The binder covered a patch on phosphoribosylpyrophosphate synthetase from Psychroflexus where β-strands, a loop and a helix presented aromatic and aliphatic side chains among charged ones. The target sequence may represent just one domain of the enzyme.

Target: MDTQTLSQKIEELKQKGYLVNYSVKDNRIVNQDEKIELKIDDLIIDDFFRFEGMSNPSDTSILYAINTENGKKGTLVEGYGVNSSISKALAEKIK

The binder was a nanobody, numbered here sequentially along its chain rather than by an antibody scheme.

Starting design: DVQLVESGGGLVQAGGSLRLSCAASGFSDRMKYMYWGRQAPGKGREWVSGIDTEGGSTAYASSVKGRFTISRDNAKNTLYLQMNNLKPEDTALYYCVKSPFFSEDDLDEDDPYSYWGQGTQVTVSS

Predicted starting complex, target first:
């Protein structure tokens, strides 16, 4: 029986080589210094996880384990069900 | 391309039975969960029943428990809903949903991770 928090799963993924911290800024997927931008067509979702918010259960998050053709593996966290073009495109890649 | 196609709806008298089918195609194996939802005229969408297509666990809304049975034929990628002892309040458009996440009692029509069929009409006359 192994229940992980969002932070614990991110750390587990870092140990598996998902080292880049990706985020969505201005409708683009970028790393922390914004020098690397990922295009939806170039990324692969290796895995994904849903985590309910601790203070407000409606504040659910989704964590993606992202891979790319050039091997820059990383993580991306978004609010679950955020209605943006990025969220919809990631959801389409899962289906 | 992904596709969900419901069938088996129709007109039936109260107390009768119907079996609905939902044929799924094109989905990745990450889309592990399937549900039946329904929408009565002038009402919001209601979660009816769900199944984990890998583990076989099932769940039902209290309004249908004991009368409806969800099942799946994994070889055919087809979901079924056997509806017995139908009541006029079961009248609705019934649709299937496929999702990567389990839900026991909530269907969010704005959830971008779920894929929704177009539905099949069930009408129960008294």
């Amino acid at each position: 029986m192994d229940t992980q928090t969002l932070s614990q799963k991110i750390e587990e993924l870092k140990q598996k080589g998902y080292l880049v911290n990706y985020s969505v800024k201005d409708n683009r997927i970028v790393n922390q210094d914004e020098k690397i931008e990922l295009k939806i067509d170039d990324l692969i979702i290796d895995d994904f996880f849903r985590f309910e918010g601790m203070s407000n259960p409606s504040d659910t998050s989704i964590l993606y384990a992202i891979n790319t053709e050039n091997g820059k593996k990383g993580t991306l966290v978004e609010g679950y069900g955020v209605n943006s073009s990025i969220s919809k495109a990631l959801a389409e890649k899962i289906k | 391309d992904v596709q969900l196609v419901e069938s088996g709806g129709g007109l039936v008298q109260a107390g009768g039975s119907l079996r609905l089918s939902c044929a799924a195609s094109g989905f990745s194996d990450r889309m592990k969960y399937m549900y039946w939802g329904r929408q009565a005229p002038g009402k919001g969408r209601e979660w009816v029943s769900g199944i984990d297509t890998e583990g076989g666990s099932t769940a039902y809304a209290s309004s249908v428990k004991g009368r409806f049975t969800i099942s799946r034929d994994n070889a055919k990628n087809t979901l079924y809903l056997q509806m017995n002892n139908l009541k006029p309040e079961d009248t609705a458009l019934y649709y299937c949903v496929k999702s990567p996440f389990f839900s026991e009692d909530d269907l969010d029509e704005d959830d971008p991770y779920s894929y929704w069929g177009q539905g099949t009409q069930v009408t129960v006359s008294s």

All structures and effects on binding were computed, so they are plausible guesses rather than measurements.

At the start, the binder's CDR3 loop laid P100, F101 and Y113 across a hydrophobic surface including target F48, I62, Y80 and I94. From CDR1, S28, R30 and M31 reached the target's last residues, I94 and K95. Each mutant was made from the running best, initially this design.

## Mutant 1: F102→R

With F102→R in place, the binder was predicted to roughly match the running best. Both residues hydrogen-bonded to target R50 through their backbone, which probably explained why the side chain mattered little. The mutation was not kept.

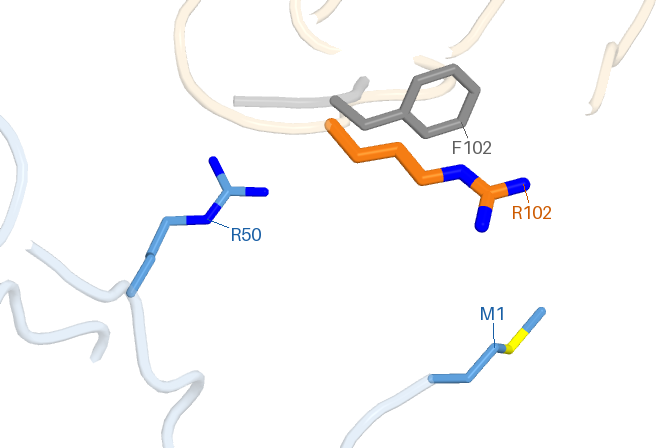
F102→R, with the old side chain gray, the new one orange, and target M1 and R50 blue. The close-ups each come from a single predicted structure, whose polar contacts are dashed; only those that persist from model to model count as bonds in the text.

## Mutant 2: F101→V

The F101→V mutant was predicted to bind far worse and was dropped. Phenylalanine had rested against target F48, R50, I62 and Y80, whereas the mutant could not be placed reliably. Valine, though hydrophobic, was presumably too short to span those residues.

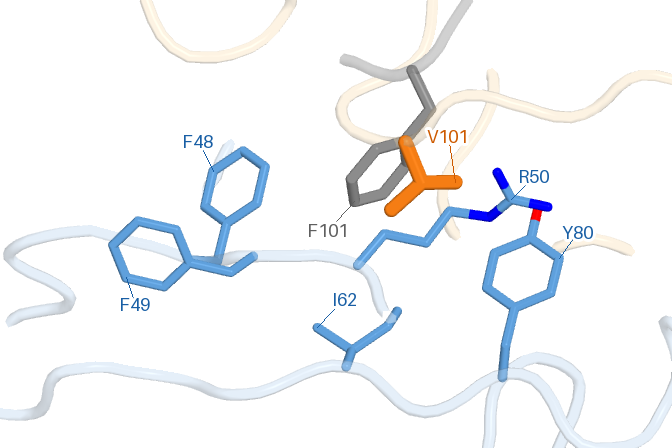
F101→V among target F48, F49, R50, I62 and Y80.

## Mutant 3: P100→F

Relative to the running best, P100→F greatly weakened the modelled association. Proline had nestled against target F48 and I94, and phenylalanine left the binding geometry uncertain. Proline's compact ring restricts the backbone and may have shaped CDR3 for this surface. It stayed.

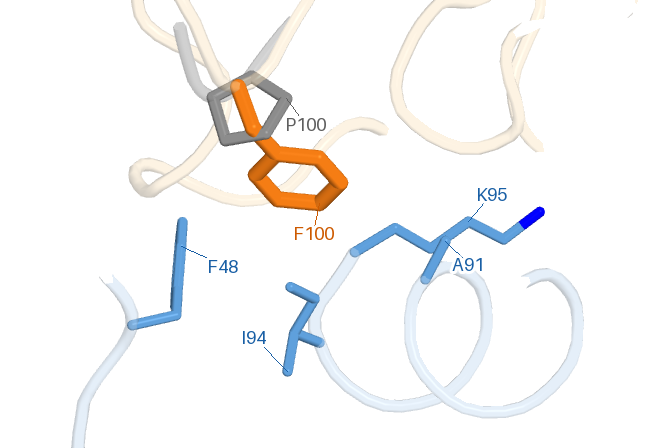
P100→F beside target F48, A91, I94 and K95.

## Mutant 4: F101→Y, D111→I, Y115→H

With F101→Y, D111→I and Y115→H in place, the binder was expected to fall far below the running best. No dependable complex emerged, and none was kept. The mutations added a hydroxyl to binder F101 and removed the carboxylate with which binder D111 could hydrogen-bond to target Y80; binder Y115 had lacked a steady partner. Their effects could not be separated.

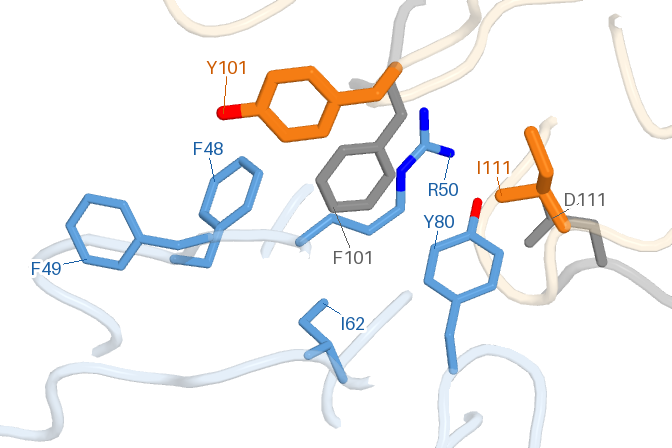
F101→Y and D111→I overlaid on the earlier pose, near target F48, R50, I62 and Y80.

## Mutant 5: Y115→W

The Y115→W mutant was predicted to bind about as well and was not adopted. The larger ring newly reached target E92 and K95. Meanwhile, target K95 gained a hydrogen bond from binder S28 but lost those from the backbones of binder P112 and S114, so gains and losses may have cancelled.

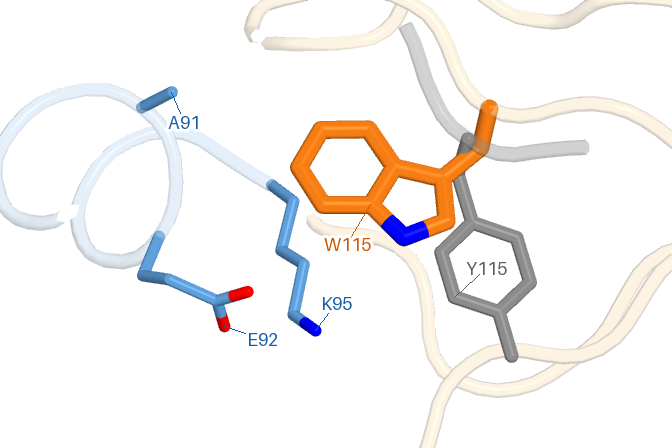
Y115→W beside target A91, E92 and K95.

## Mutant 6: F101→Q, F102→D, Y113→M

Relative to the running best, F101→Q, F102→D and Y113→M sharply weakened the predicted association and were discarded. Binder Y113 had contacted target I62, Y80, A91 and I94 and hydrogen-bonded to Y64. Losing its ring along with that of binder F101 plausibly stripped the hydrophobic centre, but no trustworthy structure showed this.

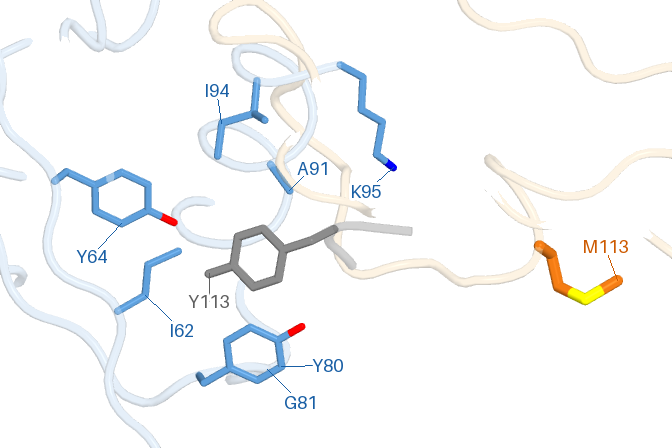
Y113→M overlaid on the earlier pose, near target I62, Y64, Y80, A91 and I94.

## Mutant 7: R30→L, P100→F, S114→A

With R30→L, P100→F and S114→A, the binder was predicted to underperform badly, and the set was dropped. Binder R30 had hydrogen-bonded to the backbone of target I45, and the backbone of binder S114 to target K95; the new contacts were unresolved. P100→F had been damaging alone, so little could be learned about its companions.

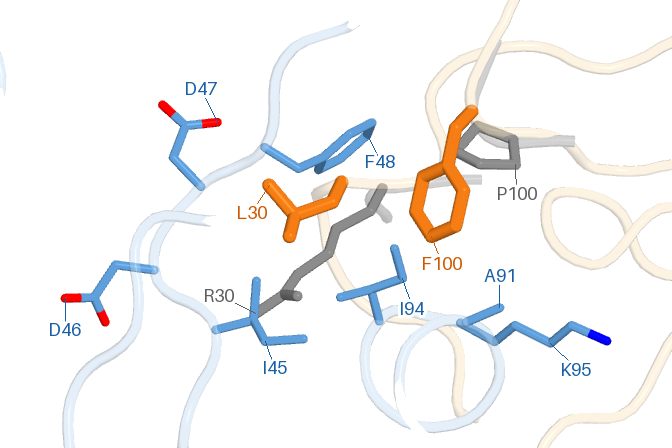
R30→L and P100→F near target I45, F48, I94 and K95.

## Mutant 8: S57→D, P112→F, Y113→R

The mutant carrying S57→D, P112→F and Y113→R was predicted to bind better and became the running best. Binder P112 had touched target G81 and made a backbone hydrogen bond to K95; phenylalanine instead lay against target N83 and the helix residues S87, K88 and A91. Binder R113 still met target I62 and Y80, but exchanged tyrosine's hydrogen bond to Y64 for one to the Y80 backbone.

Elsewhere, binder F101 reached target F49, binder Y115 met target K95, and binder S114 lost its hydrogen bond. Binder position 57 made no steady contact either way. Covering the helix with a broad ring was a plausible source of the gain, although no mutation was isolated.

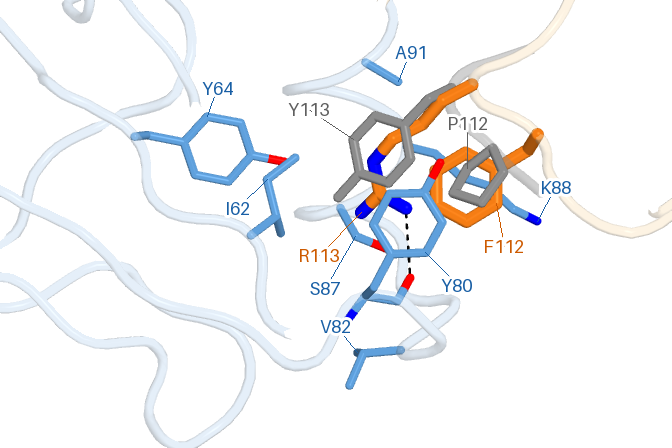
Y113→R and P112→F with target I62, Y64, Y80, S87, K88 and A91.

## Mutant 9: S114→F

Relative to the running best, S114→F strengthened the computed association and was carried forward. Serine by then had no lasting contact, and phenylalanine only grazed target Y80. So light a touch did not explain the gain.

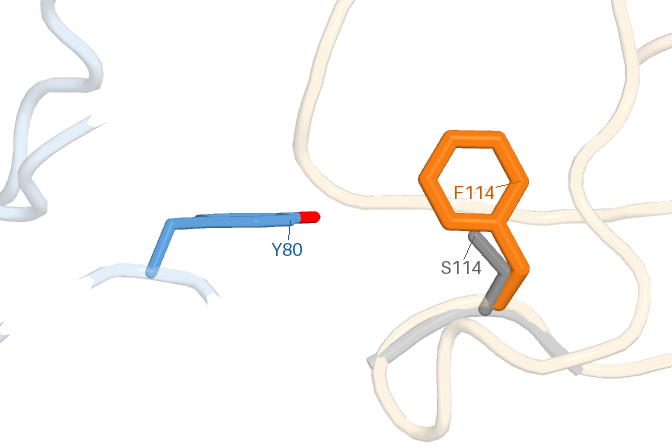
S114→F beside target Y80.

## Mutant 10: F101→W

With F101→W in place, the binder was predicted to trail the running best by a wide margin. Phenylalanine had fitted among target F48, F49, R50, I62 and Y80; tryptophan gave no settled arrangement. Taken with valine, this suggested a site selective for size and shape. Phenylalanine stayed.

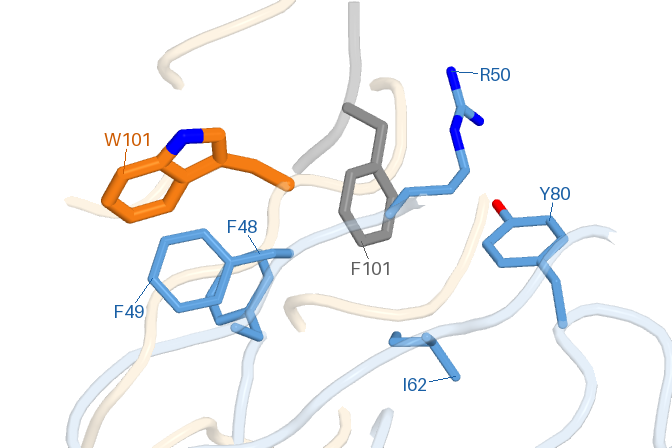
F101→W overlaid on the earlier pose, among target F48, F49, R50, I62 and Y80.

## Mutant 11: S28→T, R113→K, F114→H

The mutant combining S28→T, R113→K and F114→H was expected to bind far worse and was set aside. Binder S28 had hydrogen-bonded to the target backbone at I94 and K95, while binder R113 and F114 met target Y80. Lysine keeps arginine's charge but lacks its flat, hydrogen-bonding guanidinium group. With the mutant's placement uncertain, that was only one possible cause.

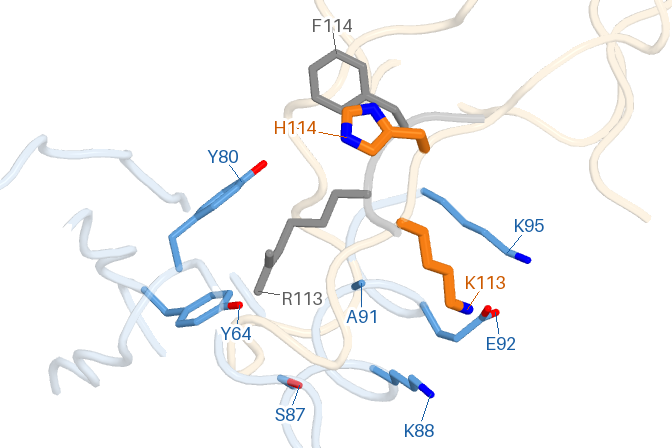
R113→K and F114→H overlaid on the earlier pose, near target Y64, Y80, A91 and K95.

## Mutant 12: F102→R

Relative to the running best, F102→R scarcely altered the predicted association and was not retained. The backbone hydrogen bond to target R50 again survived, consistent with a tolerant position, although binder F101 lost touch with target F49.

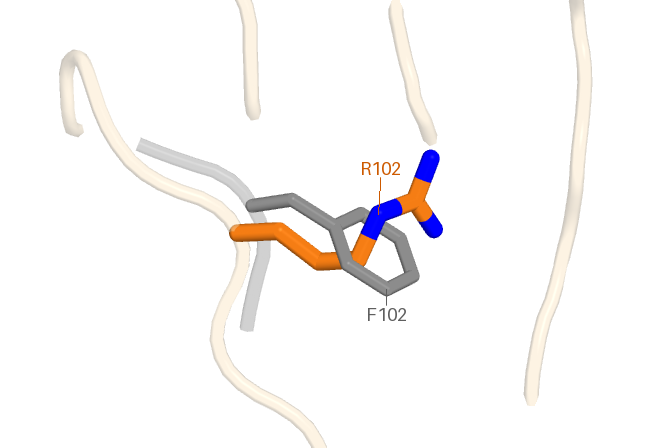
F102→R, with no target residue close enough to be drawn.

## Mutant 13: R113→Y

With R113→Y in place, the binder was computed to be about level with the running best. Tyrosine contacted target I62, Y80 and A91 and hydrogen-bonded to Y64 instead of the Y80 backbone. Binder F112 traded target N83 for G81 and V82. Arginine stayed, but the tie suggested that mutant 8 owed its predicted gain to its other mutations.

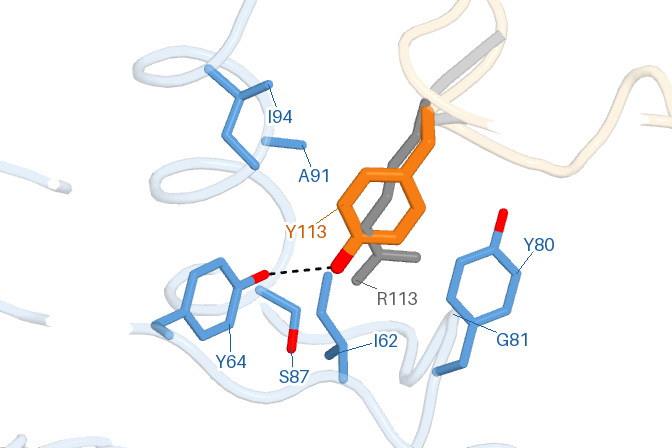
R113→Y among target I62, Y64, Y80 and A91.

## Mutant 14: G26→A, G55→D, F102→R

The mutant with G26→A, G55→D and F102→R was predicted to bind better and became the running best. Neither glycine had made steady contact; now binder A26 brushed target K95, while binder D55 found no partner. The backbone bond to target R50 persisted, but binder S28 lost a hydrogen bond to target K95, and binder F101 left target F49. These contacts did not account for the gain, and F102→R alone had made little difference.

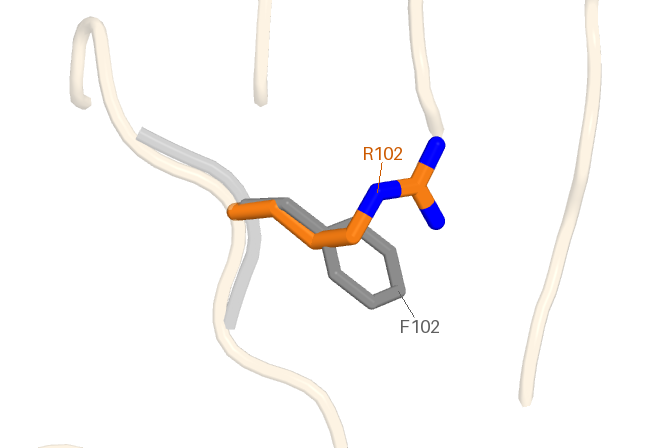
F102→R, with no target residue near enough to appear.

## Mutant 15: R30→I, P100→L, F101→Y

Relative to the running best, R30→I, P100→L and F101→Y severely weakened the modelled association and were rejected. All three original residues had leaned on target F48, and the first two on I94. Disturbing this cluster perhaps explained why no convincing complex formed, though no single mutation could be blamed.

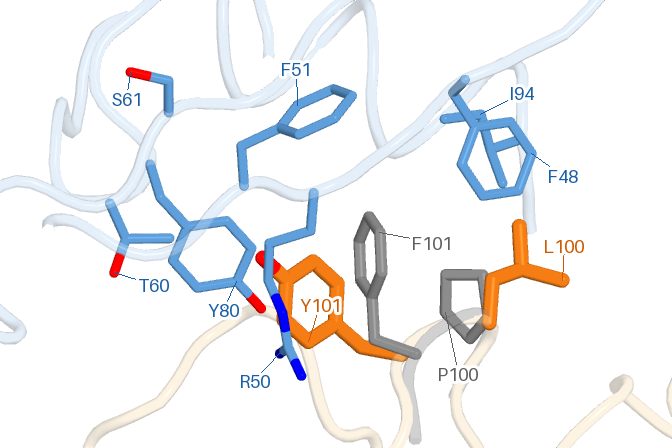
F101→Y and P100→L overlaid on the earlier pose, near target F48, R50, Y80 and I94.

## Mutant 16: R30→L, F112→A, R113→Y

With R30→L, F112→A and R113→Y, the binder was predicted to fall far short of the running best. Its position was unclear, and the set was dropped. Since R113→Y had been tolerated alone, suspicion fell on the others: leucine could not reproduce arginine's hydrogen bonds to the target backbone at I45 and K93, and alanine offered little to cover the helix.

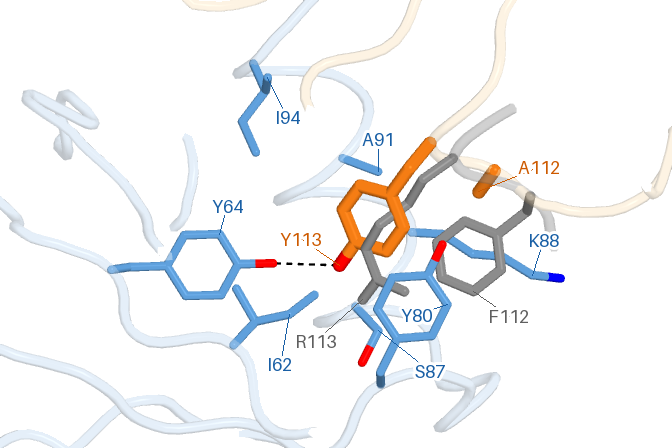
R113→Y and F112→A near target I62, Y64, Y80, S87, K88 and A91.

## Mutant 17: F101→V, R102→E, R113→M

The mutant bearing F101→V, R102→E and R113→M was expected to bind far worse and was discarded. No reliable interface emerged, as with F101→V alone, which may have sufficed. Methionine also lacked arginine's hydrogen-bond donors for the backbone of target Y80, while glutamate's effect remained unknown.

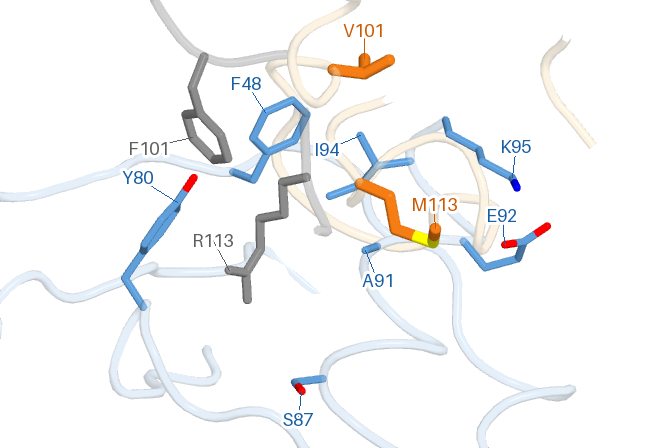
R113→M and F101→V overlaid on the earlier pose, near target F48, Y80, A91 and I94.

## Mutant 18: Y115→R

Relative to the running best, Y115→R greatly weakened the predicted association. Tyrosine had lain against target K95, as tryptophan once did, whereas arginine left the complex ill-defined. Replacing an aromatic face with a positive charge beside lysine was probably unfavorable. Tyrosine stayed.

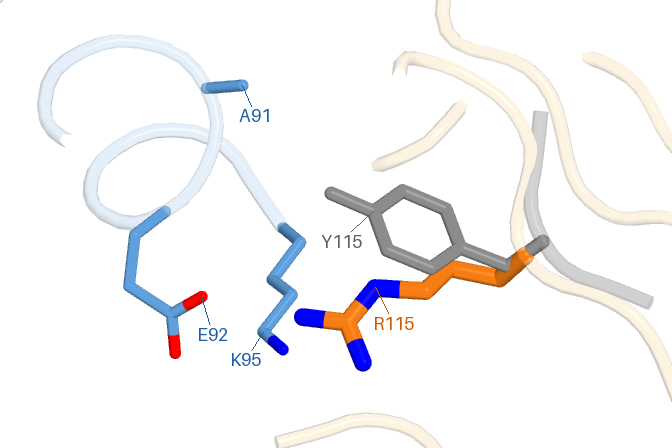
Y115→R overlaid on the earlier pose, beside target A91, E92 and K95.

## Mutant 19: P100→F, R102→Y, F112→A

With P100→F, R102→Y and F112→A in place, the binder was predicted to lag far behind, and none was kept. The mutant could not be positioned with confidence. It lacked both the proline against target F48 and I94 and the ring against the helix, so tyrosine's effect on the backbone bond to target R50 could not be judged.

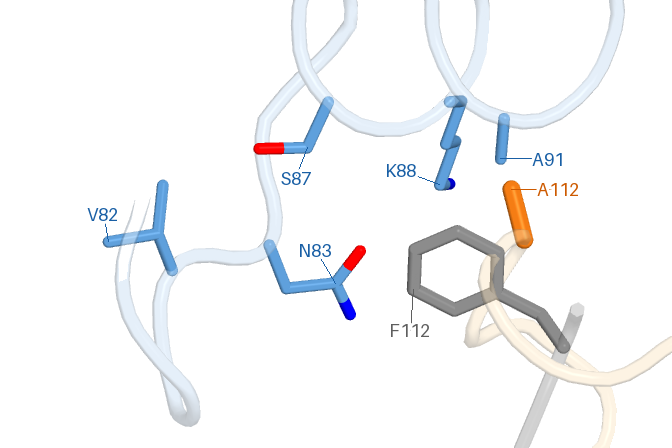
F112→A beside target V82, N83, S87, K88 and A91.

## The overall best and its interface

Mutant 14 was the overall best, with a confidently modelled interface and far better predicted binding than the start. It carried G26→A, G55→D, S57→D, F102→R, P112→F, Y113→R and S114→F.

Final design: DVQLVESGGGLVQAGGSLRLSCAASAFSDRMKYMYWGRQAPGKGREWVSGIDTEDGDTAYASSVKGRFTISRDNAKNTLYLQMNNLKPEDTALYYCVKSPFRSEDDLDEDDFRFYWGQGTQVTVSS

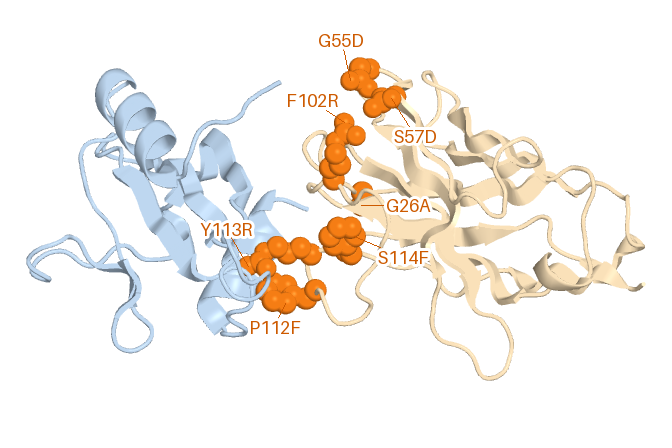
The final complex, with the target pale blue, the binder pale orange and side chains differing from the start as orange spheres.

The predictions favored a closely fitted centre: compact proline at binder position 100 against target F48 and I94, and phenylalanine at 101 among target F48, R50, I62 and Y80. Around it, they favored arginine or tyrosine at binder 113, each combining packing with a hydrogen bond, an aromatic ring at 115 beside target K95, and phenylalanine at 114, for unclear reasons. Phenylalanine at binder 112 over the helix, and hydrogen-bonding side chains at 28, 30 and 111, also looked useful, though these were changed only in combinations. Binder 102 bonded through its backbone and accepted phenylalanine or arginine. The changes to avoid, by these predictions, were shrinking or enlarging binder F101, replacing P100 with a bulky residue, and putting a positive charge at 115.